The starting design was a helical minibinder of 94 residues, set against a bacteriophage protein from Pseudomonadota. Nothing here was measured: every structure and every effect on binding is a prediction.

Target sequence: MGIYDGNSNMPKAAFPLTGNEQLPASTGLANGLKPQDETISPIQLSVFGTPAVALTDGANIAIDASQSKLYTVTLAGNRTLSNPTNLQAGQRWDIIVTQDGTGNRTLAYGAAYKKVGGAVTLSTAAGAIDILHCWTDGTTVYVTIDKAFT

Starting binder: SESEAEEFLRMLRGEGIFVYIYIRYEVREELARKYGLSEEEIQRLLSNPRARRKIYRFFRDYMKNPSEPPDSPEVLREIERVADEIYEEVYRSQ

The binder's second helix lay across the target's strands. Its I17, F18 and I21 covered a hydrophobic patch that included target F48, L70, I96 and I131, while its Y20 and R24 made polar contacts with target D146. Helix 1 rested near target I129 and A148, helix 3 reached target V116 and W135, and R52 of helix 4 also paired with target D146. Each swap below changed a binder residue in the working design, meaning the best design up to that point.

## Mutant 1: E15H

With E15H, engagement of the target was predicted to be badly impaired. Neither glutamate nor histidine at this helix 2 position kept a steady hold on the target. The binder shifted and its Q43 left target W135, but the local contacts did not explain so large a loss.

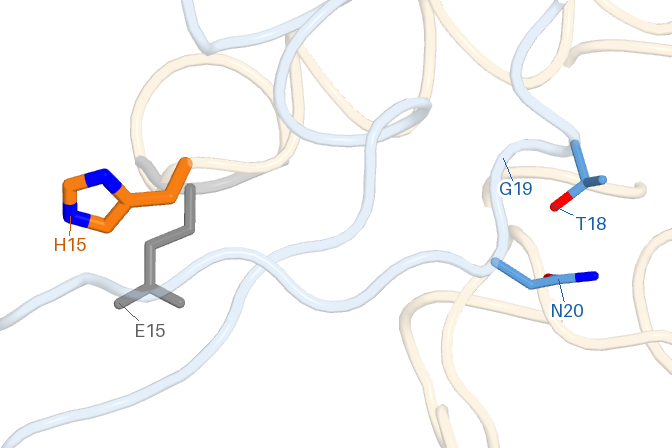
E15H near target T18, G19 and N20, with the old side chain gray, the new one orange and target residues blue. Throughout, dashed lines are the polar contacts of just the one model drawn; the text follows the consensus of the predictions, so the two can differ.

## Mutant 2: Y25N

Y25N yielded a tighter binder in the prediction. The helix 2 tyrosine had leaned against target V47, whereas in the shifted pose asparagine hydrogen-bonded to target R92. A small amide can accept a hydrogen bond from arginine, and that probably suited this spot better than a bulky ring. Y25N entered the working design.

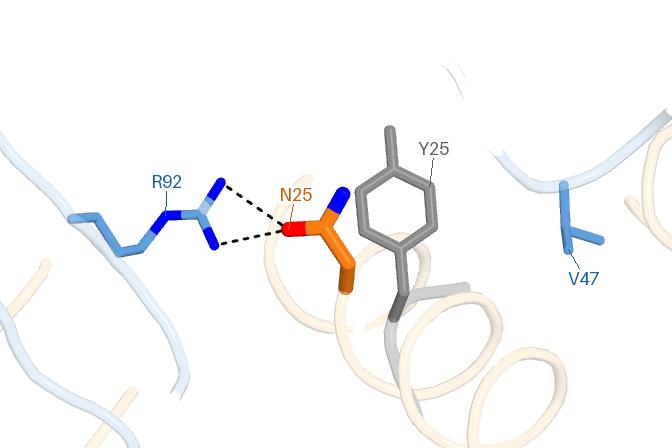
Y25N with target V47 and R92.

## Mutant 3: R24F

The R24F mutant was computed to fall far short of the working design, and it could not be placed reliably on the target. From helix 2, arginine had lain against target H133, hydrogen-bonded to it and formed a salt bridge with target D146. Phenylalanine offers bulk but neither polar interaction, which likely explained the loss.

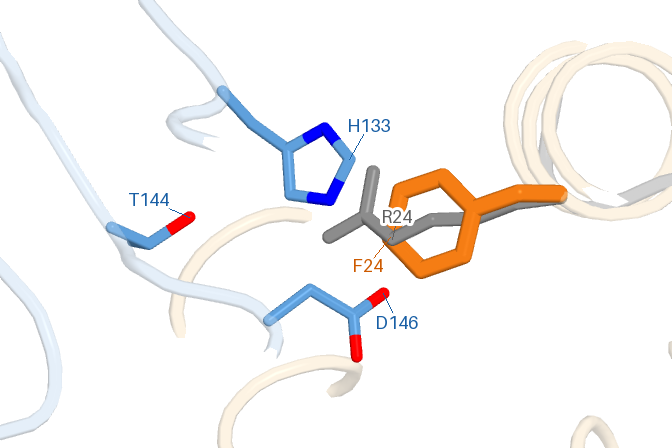
R24F laid onto the earlier design's pose, with target H133, T144 and D146.

## Mutant 4: E4D and R24Q

The binder bearing E4D and R24Q was expected to stick far worse than the working design. No trustworthy pose emerged. E4 in helix 1 had only grazed target F149, so suspicion fell on position 24, although the swaps were not separated. Glutamine can hydrogen-bond, but it is shorter than arginine and has no charge to pair with target D146.

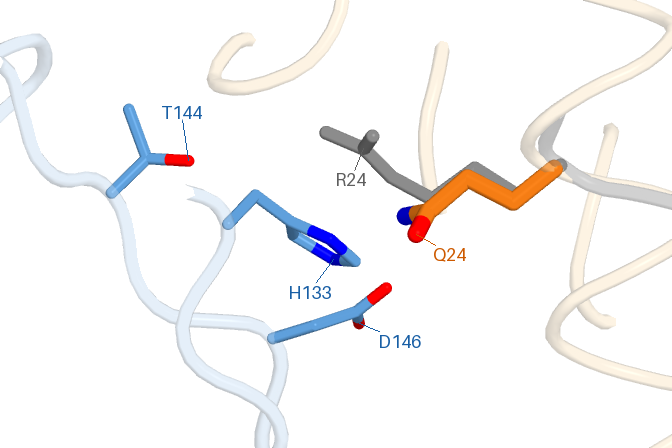
R24Q laid onto the earlier design's pose, with target H133, T144 and D146.

## Mutant 5: P70G

With P70G included, the binder was predicted to underperform by a wide margin, and its placement became uncertain. This loop proline had rested on target I43. Glycine removes that nonpolar surface and also frees a backbone that proline restrains, so either a lost contact or a floppier loop could have been responsible.

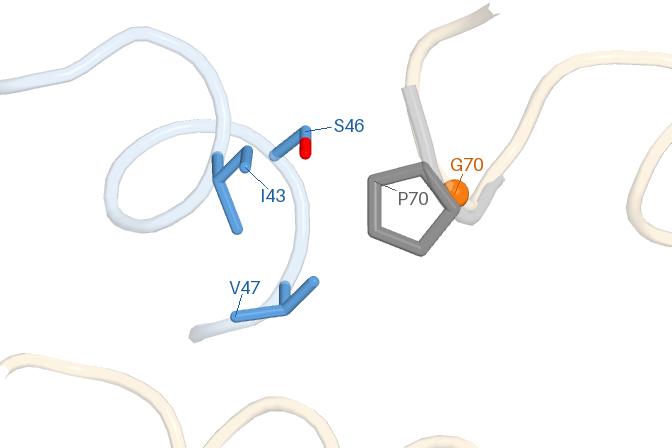
P70G laid onto the earlier design's pose, with target I43, S46 and V47.

## Mutant 6: A5D and R52K

Versus the working design, the mutant with A5D and R52K was modelled as the stronger binder. In helix 1, alanine had just brushed target A148; aspartate settled against target A148 and F149 and hydrogen-bonded to the latter's backbone. Lysine kept arginine's salt bridge to target D146, its hydrogen bond to the target K147 backbone and its contact with target F149.

The new hydrogen bond was a plausible source of the gain, though neither swap was tested alone. As the pose moved, binder L9 left target A128 and I129, and binder P70 left target I43, hinting that the proline mattered more for loop shape than for contact. Both swaps were carried forward.

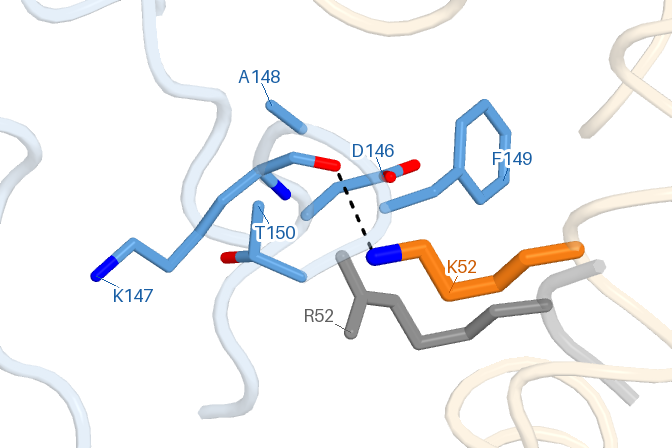
R52K with target D146, K147, A148, F149 and T150.

## Mutant 7: K52V

Taking on K52V severely weakened the predicted engagement. Short, uncharged valine hardly reached target D146 and reproduced none of lysine's polar contacts. Binder L9 returned to target I129 in the altered pose, but this apparently could not make up for them.

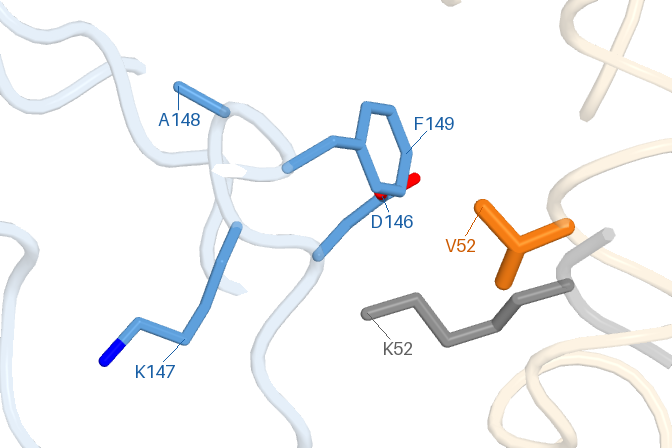
K52V with target D146, K147, A148 and F149.

## Mutant 8: F18L, E40R and Y62F

Together, F18L, E40R and Y62F yielded a looser binder in the model. F18 had touched target Q44, F48 and L70, while the smaller leucine met target I43 and F48. Arginine at 40, like the glutamate before it, only skimmed target V116 and W135, adding a faint touch on target Y142. Position 62 in helix 4 made no lasting contact either way. The binder shifted and its R44 left target V116, but the loss could not be assigned to one swap.

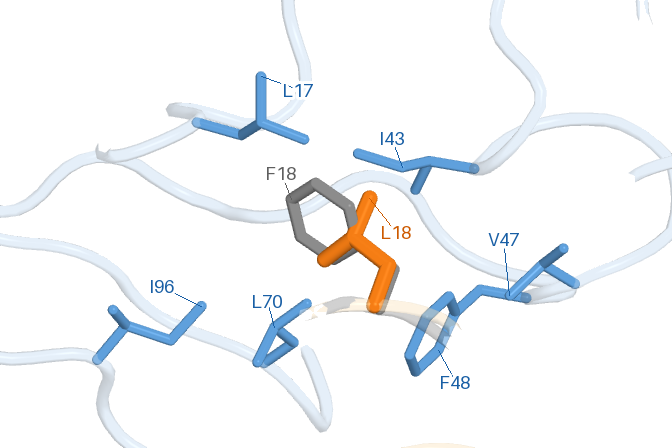
F18L, with the old binder laid onto the new pose, among target L17, I43, V47, F48, L70 and I96.

## Mutant 9: K52Q

K52Q trailed the working design in predicted binding. Glutamine still lay against target D146 and found a hydrogen bond to the target I145 backbone, but the salt bridge was gone. In the adjusted pose, binder S47 gained target T144, while binder D5 lost its hydrogen bond and F8 left target A148. Glutamine cost less than valine had, suggesting that a polar side chain could partly substitute for a positive one.

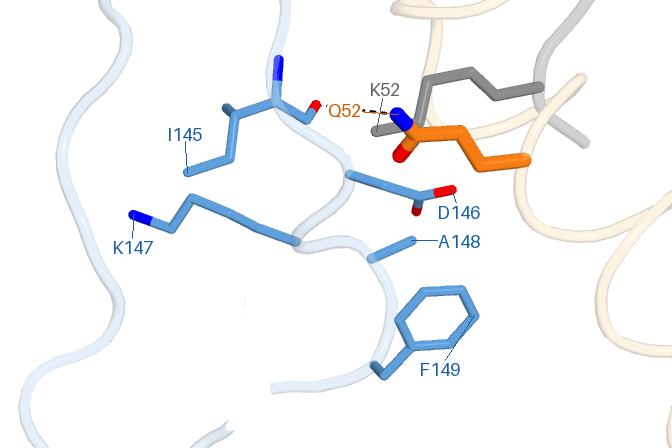
K52Q with target I145, D146, K147, A148 and F149.

## Mutant 10: E39D

The binder bearing E39D was computed to stick less well than the working design. The shorter helix 3 side chain kept its contact with target W135 and added a salt bridge to target R92. The pose moved, bringing binder Q43 to target V116 and the target H133 backbone, and binder E4 replaced F8 against target F149. These contacts gave no clear reason for the decline, a reminder that an extra salt bridge need not improve a design.

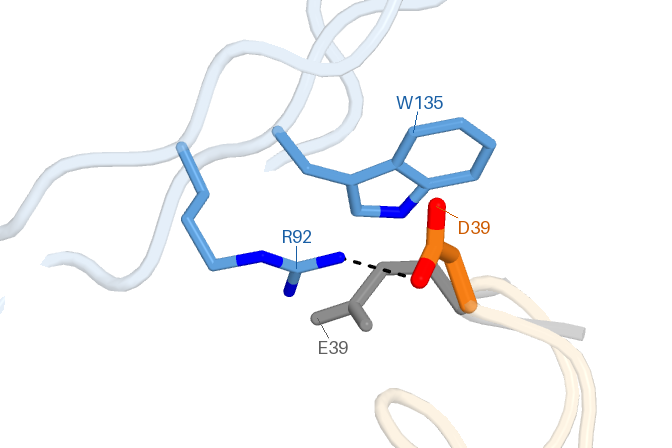
E39D with target R92 and W135.

## Mutant 11: D5M, R13F and K52F

Carrying D5M, R13F and K52F, the binder was expected to do far worse, and no dependable pose was found. The swaps removed the aspartate that hydrogen-bonded to target F149, a loop arginine that grazed target I129, and the lysine paired with target D146. Losing that lysine fitted the earlier results at position 52, but any of the three hydrophobic replacements could have contributed.

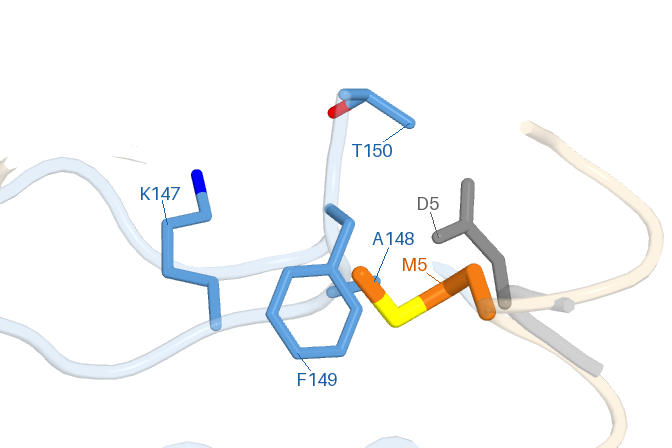
D5M laid onto the earlier design's pose, with target K147, A148, F149 and T150.

## Mutant 12: F18L and P66R

The mutant with F18L and P66R was predicted to bind about as well as the working design. With some movement of the binder, leucine kept target F48 but gave up target Q44 and L70. Neither residue at loop position 66 contacted the target consistently. Leucine thus seemed tolerable at 18, which pointed tentatively to E40R or Y62F in mutant 8. The working design stayed unchanged.

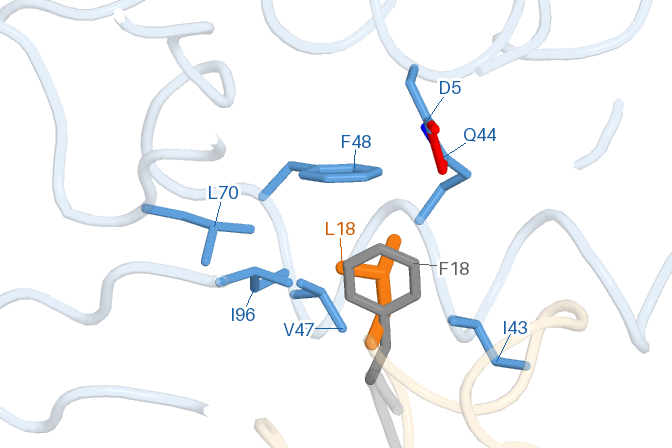
F18L with target D5, I43, Q44, V47, F48, L70 and I96.

## Mutant 13: E40L, Q43M and P66R

When the binder took on E40L, Q43M and P66R, its modelled engagement was enhanced. In helix 3, leucine nestled against target V116, W135 and Y142, where glutamate had made only glancing contact. Glutamine at 43 had touched target W135 alone, while methionine spread across target C134, W135, Y142, V143 and T144. R66 just brushed target T39.

Nonpolar side chains suit this largely aromatic and aliphatic surface, so the helix 3 pair probably drove the gain, though no swap was isolated. It came despite a shift that took binder I21 off target F48 and broke the hydrogen bond from binder K52 to target K147. All three swaps were kept.

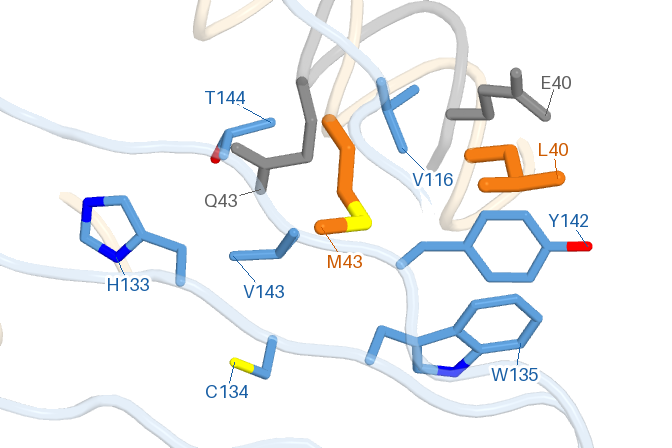
Q43M and E40L with target V116, H133, C134, W135, Y142, V143 and T144.

## Mutant 14: Y20E and K52E

Y20E with K52E yielded a far looser predicted binder that had no well-defined pose. Y20 had covered target I131 and hydrogen-bonded to target D146, the salt-bridge partner of binder K52. Two glutamates near that aspartate would likely replace attraction with repulsion, although their separate effects were unknown.

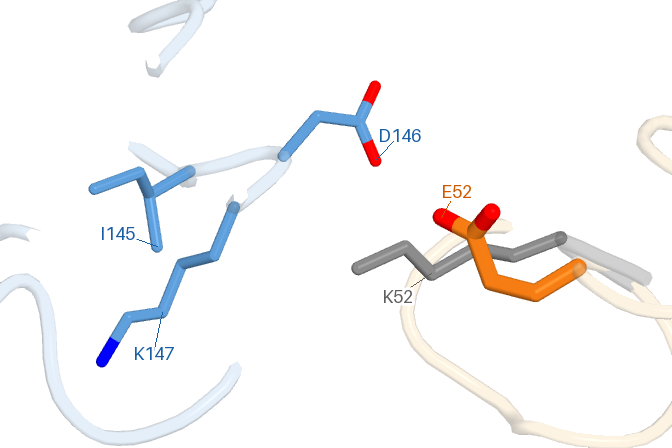
K52E laid onto the earlier design's pose, with target I145, D146 and K147.

## Mutant 15: R28F, M43F and S47K

The combination of R28F, M43F and S47K was computed to underperform the working design. Phenylalanine at 28 stayed against target R92 without arginine's like charge, and lysine at 47 touched target G117 as serine had. Phenylalanine at 43 kept target W135 and T144 and gained H133, but lost C134, Y142 and V143.

The shifted binder added salt bridges from its R24 to target D94 and its E29 to target R92, and its K52 regained the backbone hydrogen bond. A rigid ring fitting less well than flexible methionine may have outweighed these gains, but that swap was not tested alone.

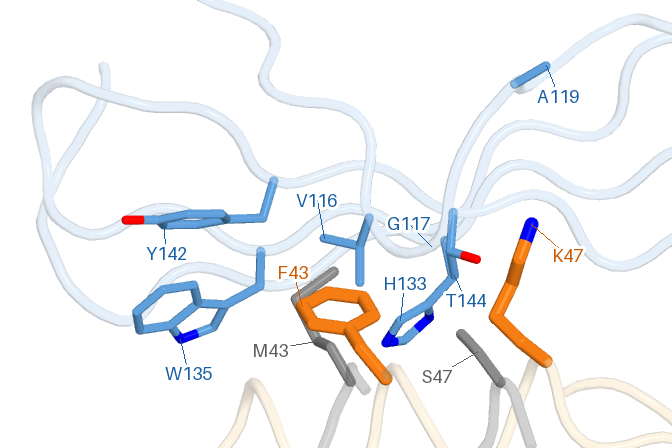
M43F and S47K with target V116, G117, A119, H133, W135, Y142 and T144.

## Mutant 16: K64R

The binder bearing K64R was expected to stick about as well as the working design. This helix 4 position kept its charge and had no sustained target contact before or after. The pose shifted and binder F18 left target F48, with little net effect. The swap was not adopted.

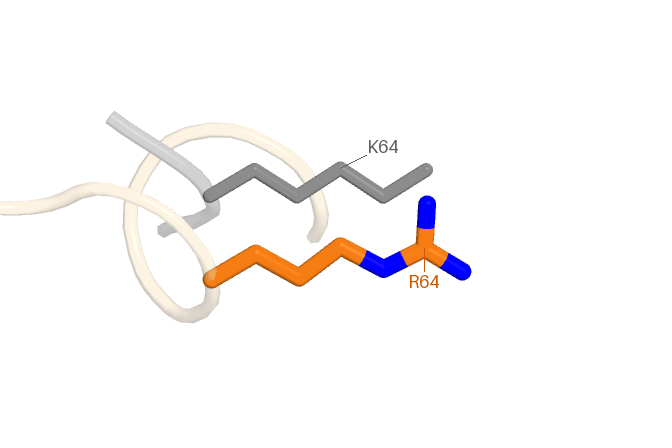
K64R, with no target residue close enough to be drawn.

## What the target wants

The best design overall was mutant 13, carrying A5D, Y25N, E40L, Q43M, R52K and P66R. It was predicted to bind far better than the start, with a confidently modelled interface.

Final binder: SESEDEEFLRMLRGEGIFVYIYIRNEVREELARKYGLSELEIMRLLSNPRAKRKIYRFFRDYMKNRSEPPDSPEVLREIERVADEIYEEVYRSQ

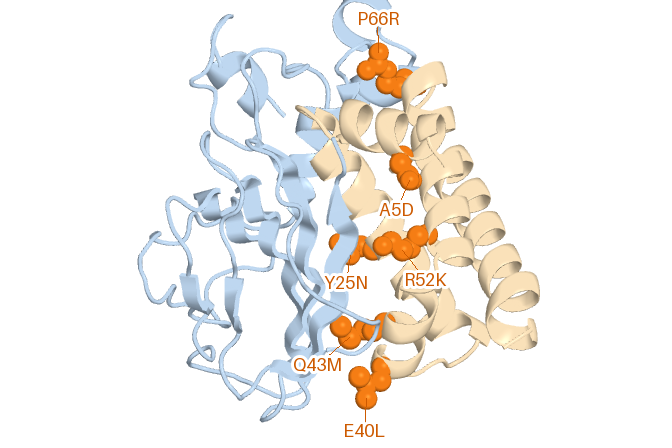
The whole final complex, with the target pale blue, the binder pale orange and side chains that differ from the start as orange spheres.

The predictions favored two hydrophobic contacts flanking a polar center. Binder I17, F18 and I21 covered target F48, L70, I96 and I131, with leucine apparently tolerated at 18. Binder L40 and M43 supplied aliphatic side chains for the surface around target W135 and Y142. In the center, target D146 was best served by arginine at binder position 24, lysine or arginine at 52 and the hydrogen-bonding Y20. At binder position 25, a small amide reaching target R92 was preferred over tyrosine.

The predictions argued against removing positive charge at binder positions 24 or 52, placing acids near target D146 and, less certainly, putting a rigid ring at binder position 43. They also favored keeping binder E15, E39 and P70, whose value the contacts did not fully explain.